Side-chain changes in a minibinder for a Mesotoga DUF4411 protein

The target is a DUF4411 family protein from Mesotoga, or possibly one domain of it. The site spans several helices and their neighboring loops, with a hydrophobic patch bordered by polar and charged side chains. The binder is a helical miniprotein of 90 residues. All structures here, and every gain or loss in binding, come from computation rather than experiment.

Target sequence: MSKENANSQVYVIDTSSILDWLKRYYSSDVFPALWDKVHDLIAEERLIAPYEVYKEIQVGGDEIAKWASKHEEMFIEPSNSEQSFVGDMISNSKVTTPKKTKSGLWADPWVVAMAKEKEAIVITGEQARNVFPASRIPDVCKLYKIRCGTFLELMRLEKWVF

Starting binder sequence: MKKKRFNSNFFIRFIQLFKEIAELAKDKDKKGDAKKKLEKLKKLVKKNSGKYNEVYQEFVDKIKERLENGGEIDDSEFISDFNSDLSSSQ

At the outset, the binder's first helix lies across the target's V86, I90, W106 and W110. The loop before that helix reaches the target's Y51, E77 and P78, while the binder's fourth helix sits near the target's N80 and S84. Each variant is made from, and compared with, the parent sequence, meaning the best design so far. Changes always name binder residues.

We begin with F6->L, in the binder's opening loop, where the phenylalanine rests against the target's P78, Q83 and W110. Predicted binding is about the same, so the parent sequence stays. Leucine keeps only Q83, but the binder's S8 gains a hydrogen bond to the target's E52 and its I79 meets the target's S91, which may offset the lost packing.

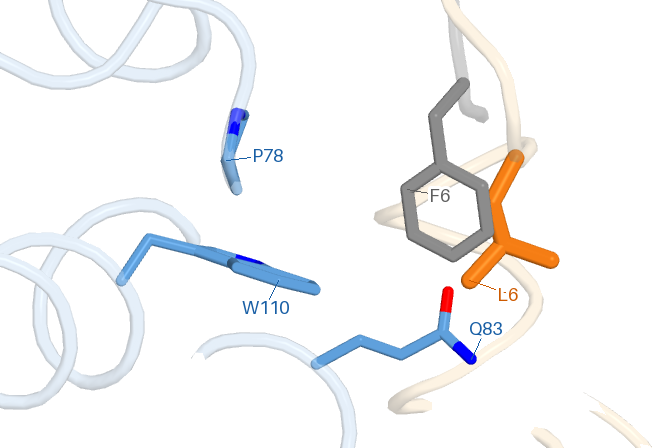
F6->L beside the target's P78, Q83 and W110, with the old side chain gray, the new one orange and target residues blue. Here and below, any dashes link polar atoms that lie close in one sampled model; only those that persist from model to model count as bonds in the text.

S8->K + F11->Y alters the first helix, where S8 touches the target's W110 and F11 lies on its V86, G87 and W110. This variant is a poorer predicted binder and is dropped. It cannot be placed on the target with confidence. A long charged chain or an added hydroxyl could each upset close hydrophobic packing, and their effects cannot be separated.

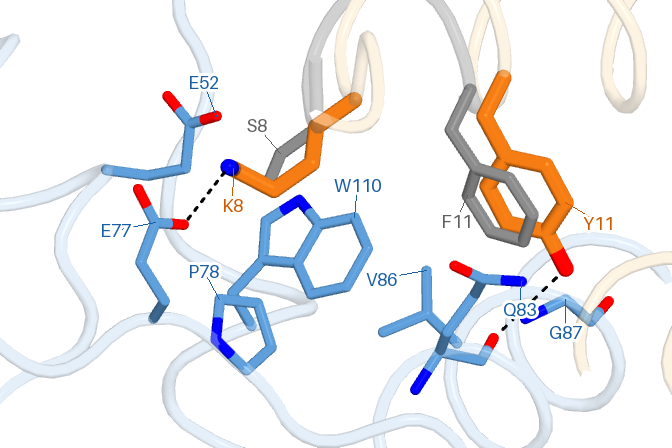
S8->K + F11->Y with the target's E52, P78, V86, G87 and W110.

F11->L + S87->Y replaces the same ring along with a fourth-helix serine that only grazes the target's N80 and S84. The pair is predicted to diminish binding and is set aside. Again no reliable binding arrangement emerges. Leucine may fill the ring's space poorly, though tyrosine could also be responsible.

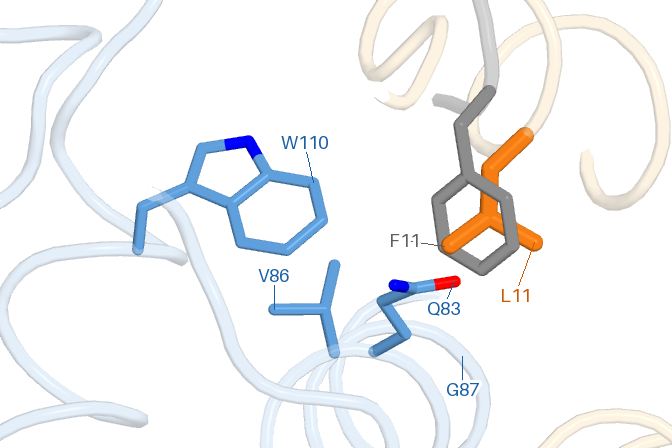
F11->L near the target's Q83, V86, G87 and W110.

In F11->W + Q16->F, the second change removes a first-helix glutamine that hydrogen bonds to the target's T97 and the backbone of its P98. The result is a poorer predicted binder, also discarded, and its position on the target is uncertain. Tryptophan may be too bulky, and phenylalanine cannot make glutamine's hydrogen bonds, so either could matter.

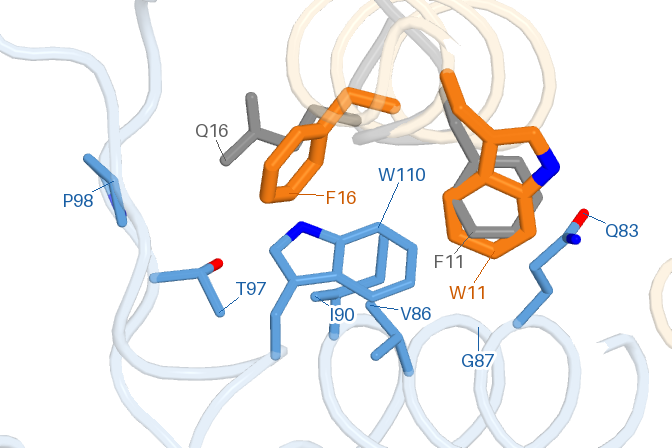
F11->W + Q16->F with the target's V86, G87, T97, P98 and W110.

I12->V shortens a first-helix side chain nestled among the target's V86, I90, W106 and W110. Predicted binding hardly moves, and isoleucine stays. Valine gives up V86 but reaches the others, apparently preserving enough hydrophobic contact. Nearby, the binder's S8 gains a hydrogen bond to the target's E52, while its N9 loses one to the target's G104 backbone.

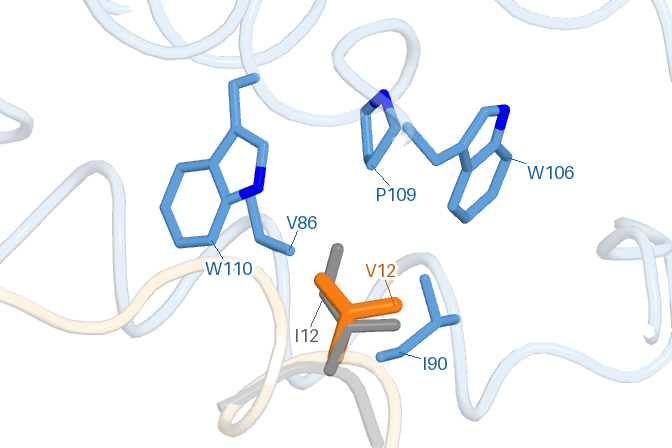
I12->V among the target's V86, I90, W106 and W110.

N83->L changes a fourth-helix asparagine that leans on the target's S84. It is predicted to boost binding greatly, and this variant becomes the parent sequence. Leucine covers both S84 and G87 of the target, and the backbone of the binder's F6 gains a hydrogen bond to the target's E77. Glycine has no side chain, so it leaves an open spot on a helix that a nonpolar group can cover. Leucine probably does so without the cost of burying a polar amide, and it also favors helix formation more than asparagine does.

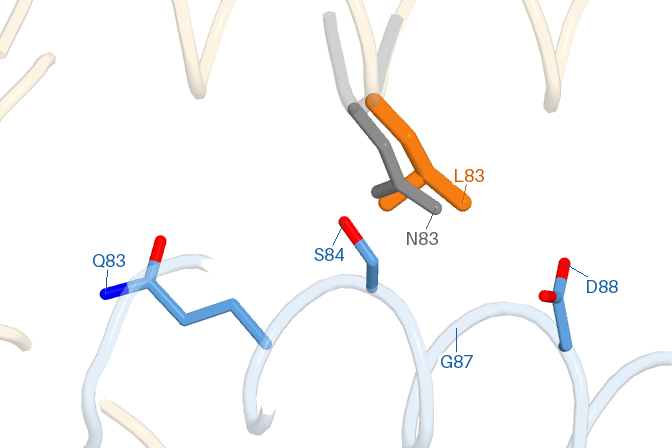
N83->L beside the target's Q83, S84, G87 and D88.

K19->R concerns a first-helix lysine that touches the target's S91 and hydrogen bonds to the backbone of its I90. Arginine makes a poorer predicted binder, so lysine remains. Yet the new side chain bonds to the target backbone at I90, N92 and V95 and packs against I90 and S91. These contacts do not explain the outcome, a reminder that extra hydrogen bonds need not make a better design.

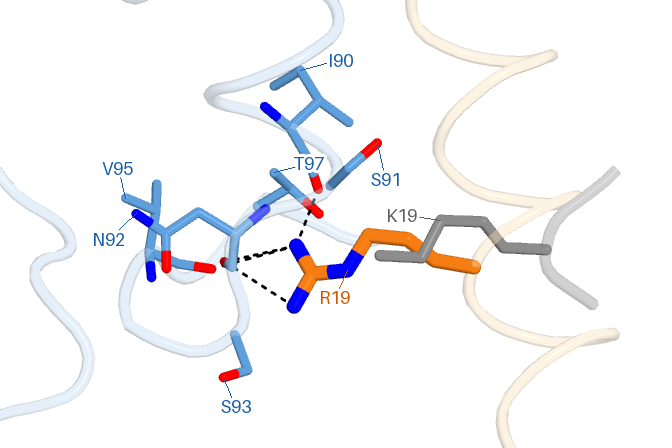
K19->R near the target's I90, S91, N92 and V95.

N9->S + S87->H involves both binder helices at the site. N9 hydrogen bonds to the target's G104 backbone and touches its L105, while S87 just brushes the target's N80. Together they are predicted to boost binding, and both enter the parent sequence. S9 keeps the G104 bond and engages the target's E52 through side chain and backbone, and the binder's S8 now touches E52 too. H87 lies against the target's N80 and bonds to its Q83, although the binder's Q90 loses a bond to N80. Serine may let the helix settle closer to E52, and histidine may span a gap, but neither can be credited alone.

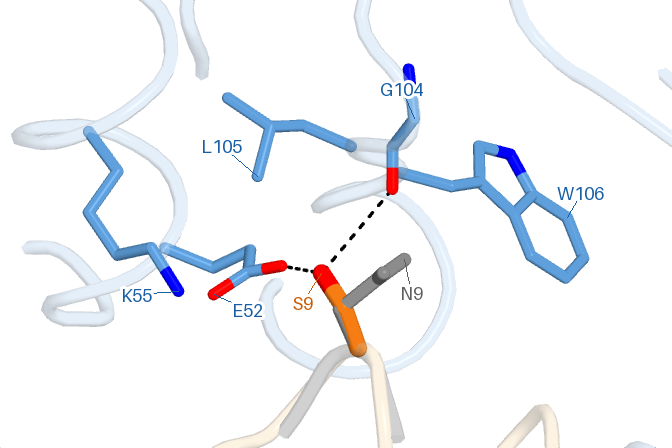
N9->S with the target's E52, K55, G104, L105 and W106.

S8->V replaces the small first-helix residue now lying against the target's E52 and W110. Predicted binding is sharply diminished, and serine stays. Valine keeps both neighbors and adds the target's P78, but the binder's opening loop suffers: R5 loses a hydrogen bond to the target's Y51, and F6 loses its bond to E77 and its packing on W110. The branched side chain probably crowds the loop out of place.

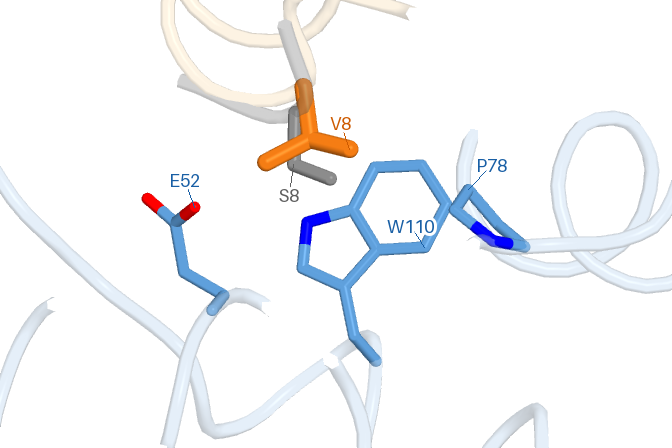
S8->V among the target's E52, P78 and W110.

R5->K + H87->Q changes two polar contacts. In the opening loop, R5 packs against the target's Y51 and E77, with a hydrogen bond to the first and a salt bridge to the second, while H87 meets the target's N80 and Q83. The variant is a poorer predicted binder and is not kept. Lysine retains the packing and salt bridge but loses the Y51 bond. Glutamine touches N80 and bonds to its backbone, but lets go of Q83. Either loss could contribute.

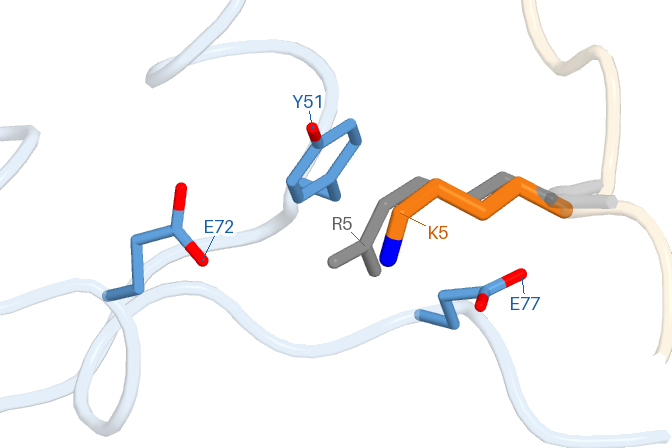
R5->K near the target's Y51, E72 and E77.

K19->R + Y52->F pairs the lysine, which in this parent sequence only touches the target's S91, with a binder loop tyrosine that skims the target's Q83. This combination is predicted to diminish binding and is left behind. Arginine still just touches S91, and phenylalanine makes no consistent contact. Since arginine alone was unfavorable earlier, it may account for the decline, though Y52->F is not cleared.

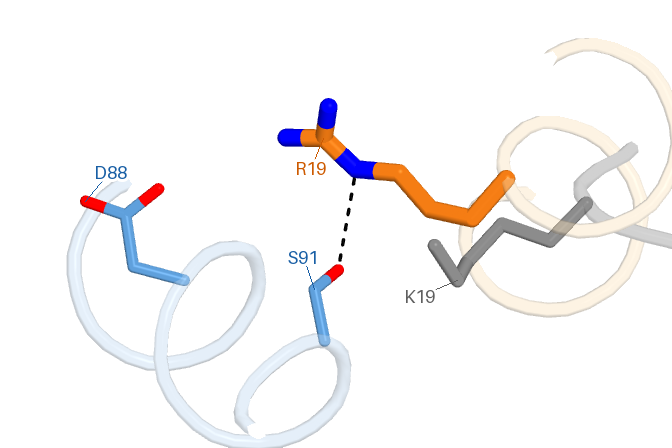
K19->R beside the target's D88 and S91.

R5->H exchanges the arginine that holds the target's Y51 and E77. Predicted binding is essentially unchanged, so arginine is retained. Histidine packs against and hydrogen bonds to both residues, and the binder's Q90 gains a bond to the target's Q83. The salt bridge is gone, which suggests that it is dispensable when other polar contacts take over.

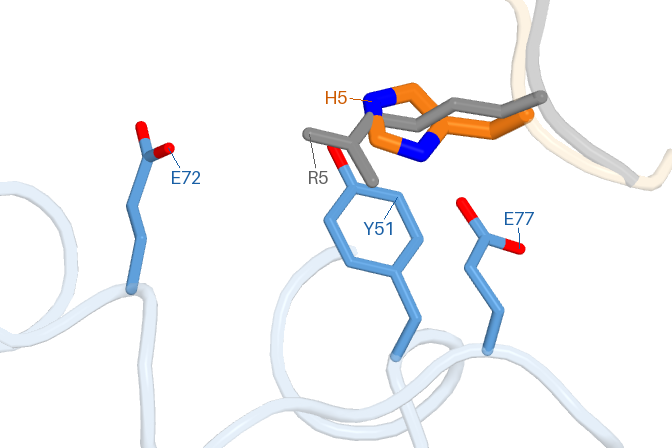
R5->H with the target's Y51, E72 and E77.

K19->M removes the charge from the side chain resting on the target's S91. This is neither a better nor a poorer predicted binder, and the parent sequence stands. Methionine touches the target's I90 and S91, while the binder's S8 slips away from the target's E52. A positive charge therefore seems unnecessary at position 19.

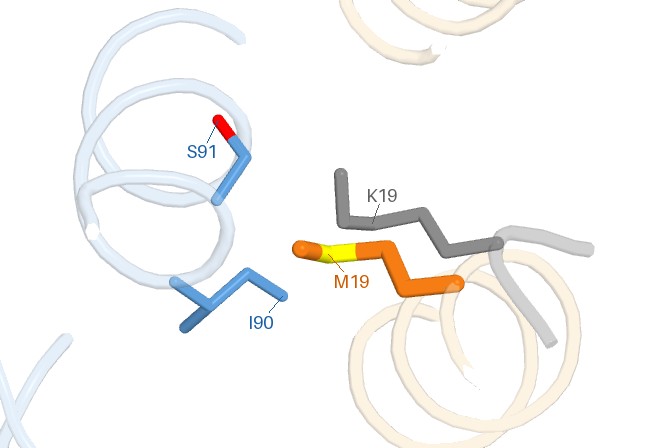
K19->M beside the target's I90 and S91.

R5->K + I15->L alters the arginine at the target's Y51 and E77 along with a first-helix isoleucine lying on the target's I90. Predicted binding holds roughly level, and neither change is adopted. Lysine keeps only its packing, leucine merely grazes the target's G87 and I90, and the binder's I12 loses I90. A new hydrogen bond from the binder's S9 to the target's K55 may compensate. Lysine being tolerated here hints that H87->Q caused the earlier pair's decline.

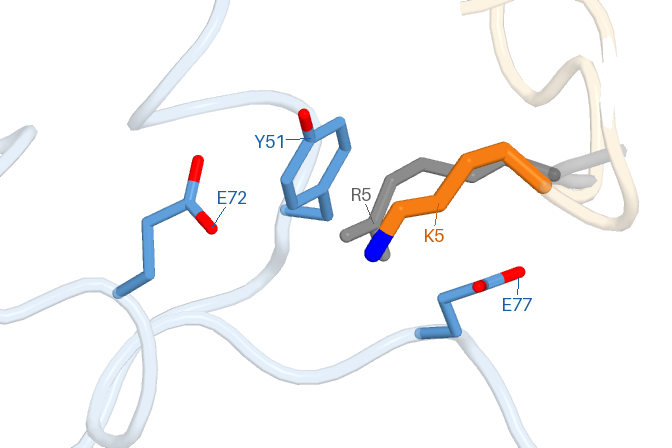
R5->K alongside the target's Y51, E72 and E77.

F11->T changes only the first-helix ring, which now lies on the target's Q83, V86 and W110. It yields a much poorer predicted binder and is rejected. No dependable placement on the target is found. Small, polar threonine probably leaves the hydrophobic patch unfilled. Every variant replacing F11 has had an uncertain placement, but this one isolates the position, pointing to phenylalanine as an anchor.

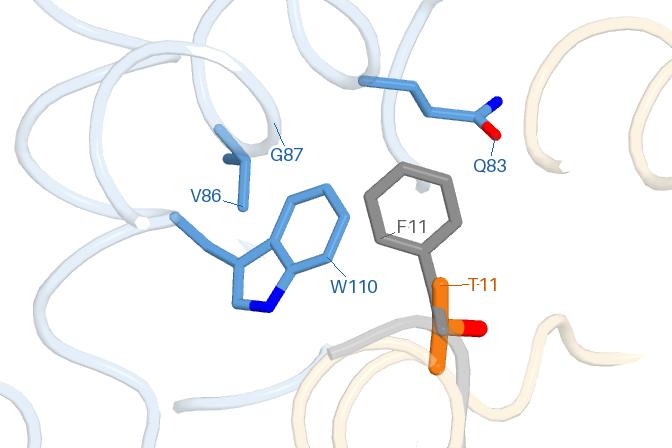
F11->T near the target's Q83, V86, G87 and W110.

H87->T replaces the fourth-helix histidine that touches the target's N80 and bonds to its Q83. The change is predicted to diminish binding, so histidine stays. Threonine scarcely reaches N80 and makes no bond to Q83. Serine and glutamine also lacked that bond, suggesting that histidine's reach and shape suit this spot.

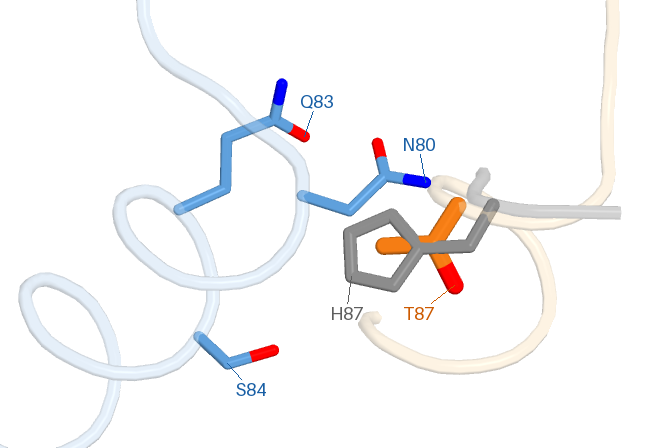
H87->T with the target's N80, Q83 and S84.

S8->L puts a larger hydrophobic residue where serine meets the target's E52 and W110. This is a far poorer predicted binder, and it is not carried forward. Like valine, leucine adds the target's P78, while the binder's F6 loses its bond to the target's E77 and its packing on P78 and W110. Bulk at position 8 seems to compete with the opening loop for space.

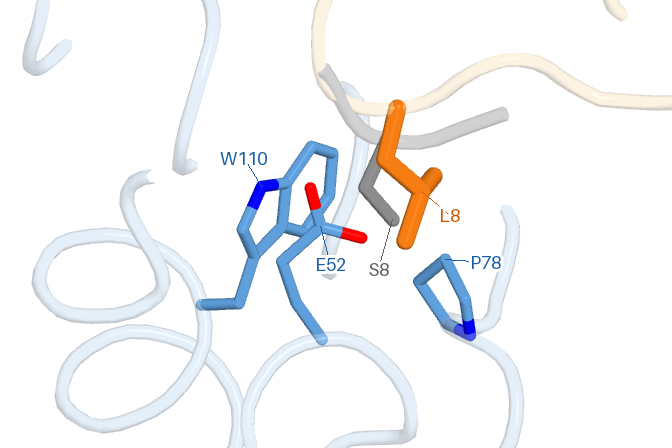
S8->L among the target's E52, P78 and W110.

S9->Q lengthens the first-helix residue that bonds to the target's E52 and G104 backbone. Glutamine is predicted to diminish binding, and serine is kept. The new residue touches and bonds to G104, but the bonds to E52 vanish, as does the contact between the binder's S8 and E52. Asparagine did not bond to E52 either, so the longer amides may hold the helix away from that glutamate.

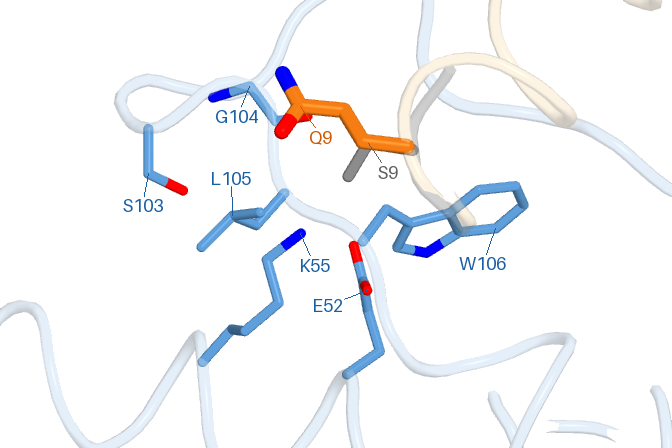
S9->Q near the target's E52, K55, G104 and L105.

The best design overall carries N9->S + N83->L + S87->H. It is a far better predicted binder than the starting design, and its interface is modelled with confidence.

Final binder sequence: MKKKRFNSSFFIRFIQLFKEIAELAKDKDKKGDAKKKLEKLKKLVKKNSGKYNEVYQEFVDKIKERLENGGEIDDSEFISDFLSDLHSSQ

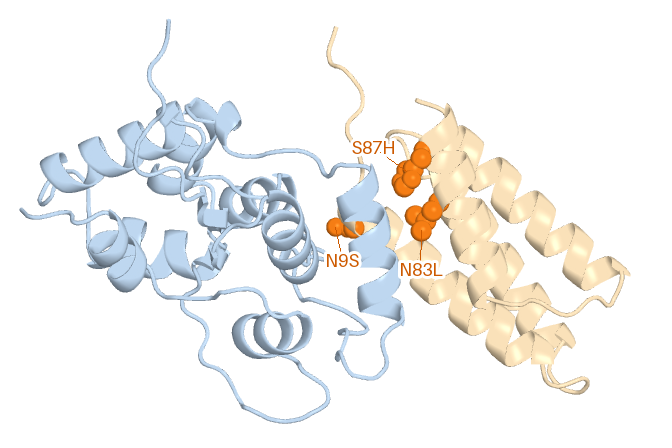
The final complex, with the target pale blue, the binder pale orange and side chains that differ from the start as orange spheres.

For this target, the predictions favor a hydrophobic center, with the binder's F11 against the target's V86 and W110, and isoleucine or valine at binder position 12 against the target's I90, W106 and W110. They favor small serines at binder positions 8 and 9, beside the target's E52 and G104. On the fourth helix, they favor leucine at 83 over the target's S84, and histidine at 87 reaching the target's N80 and Q83. The binder's edges are more forgiving: position 5 accepts arginine or histidine at the target's Y51 and E77, position 6 tolerated leucine in the starting design, and position 19 accepts lysine or methionine. The changes to avoid are replacing F11, adding bulk at 8, and using glutamine at 9, threonine at 87 or arginine at 19.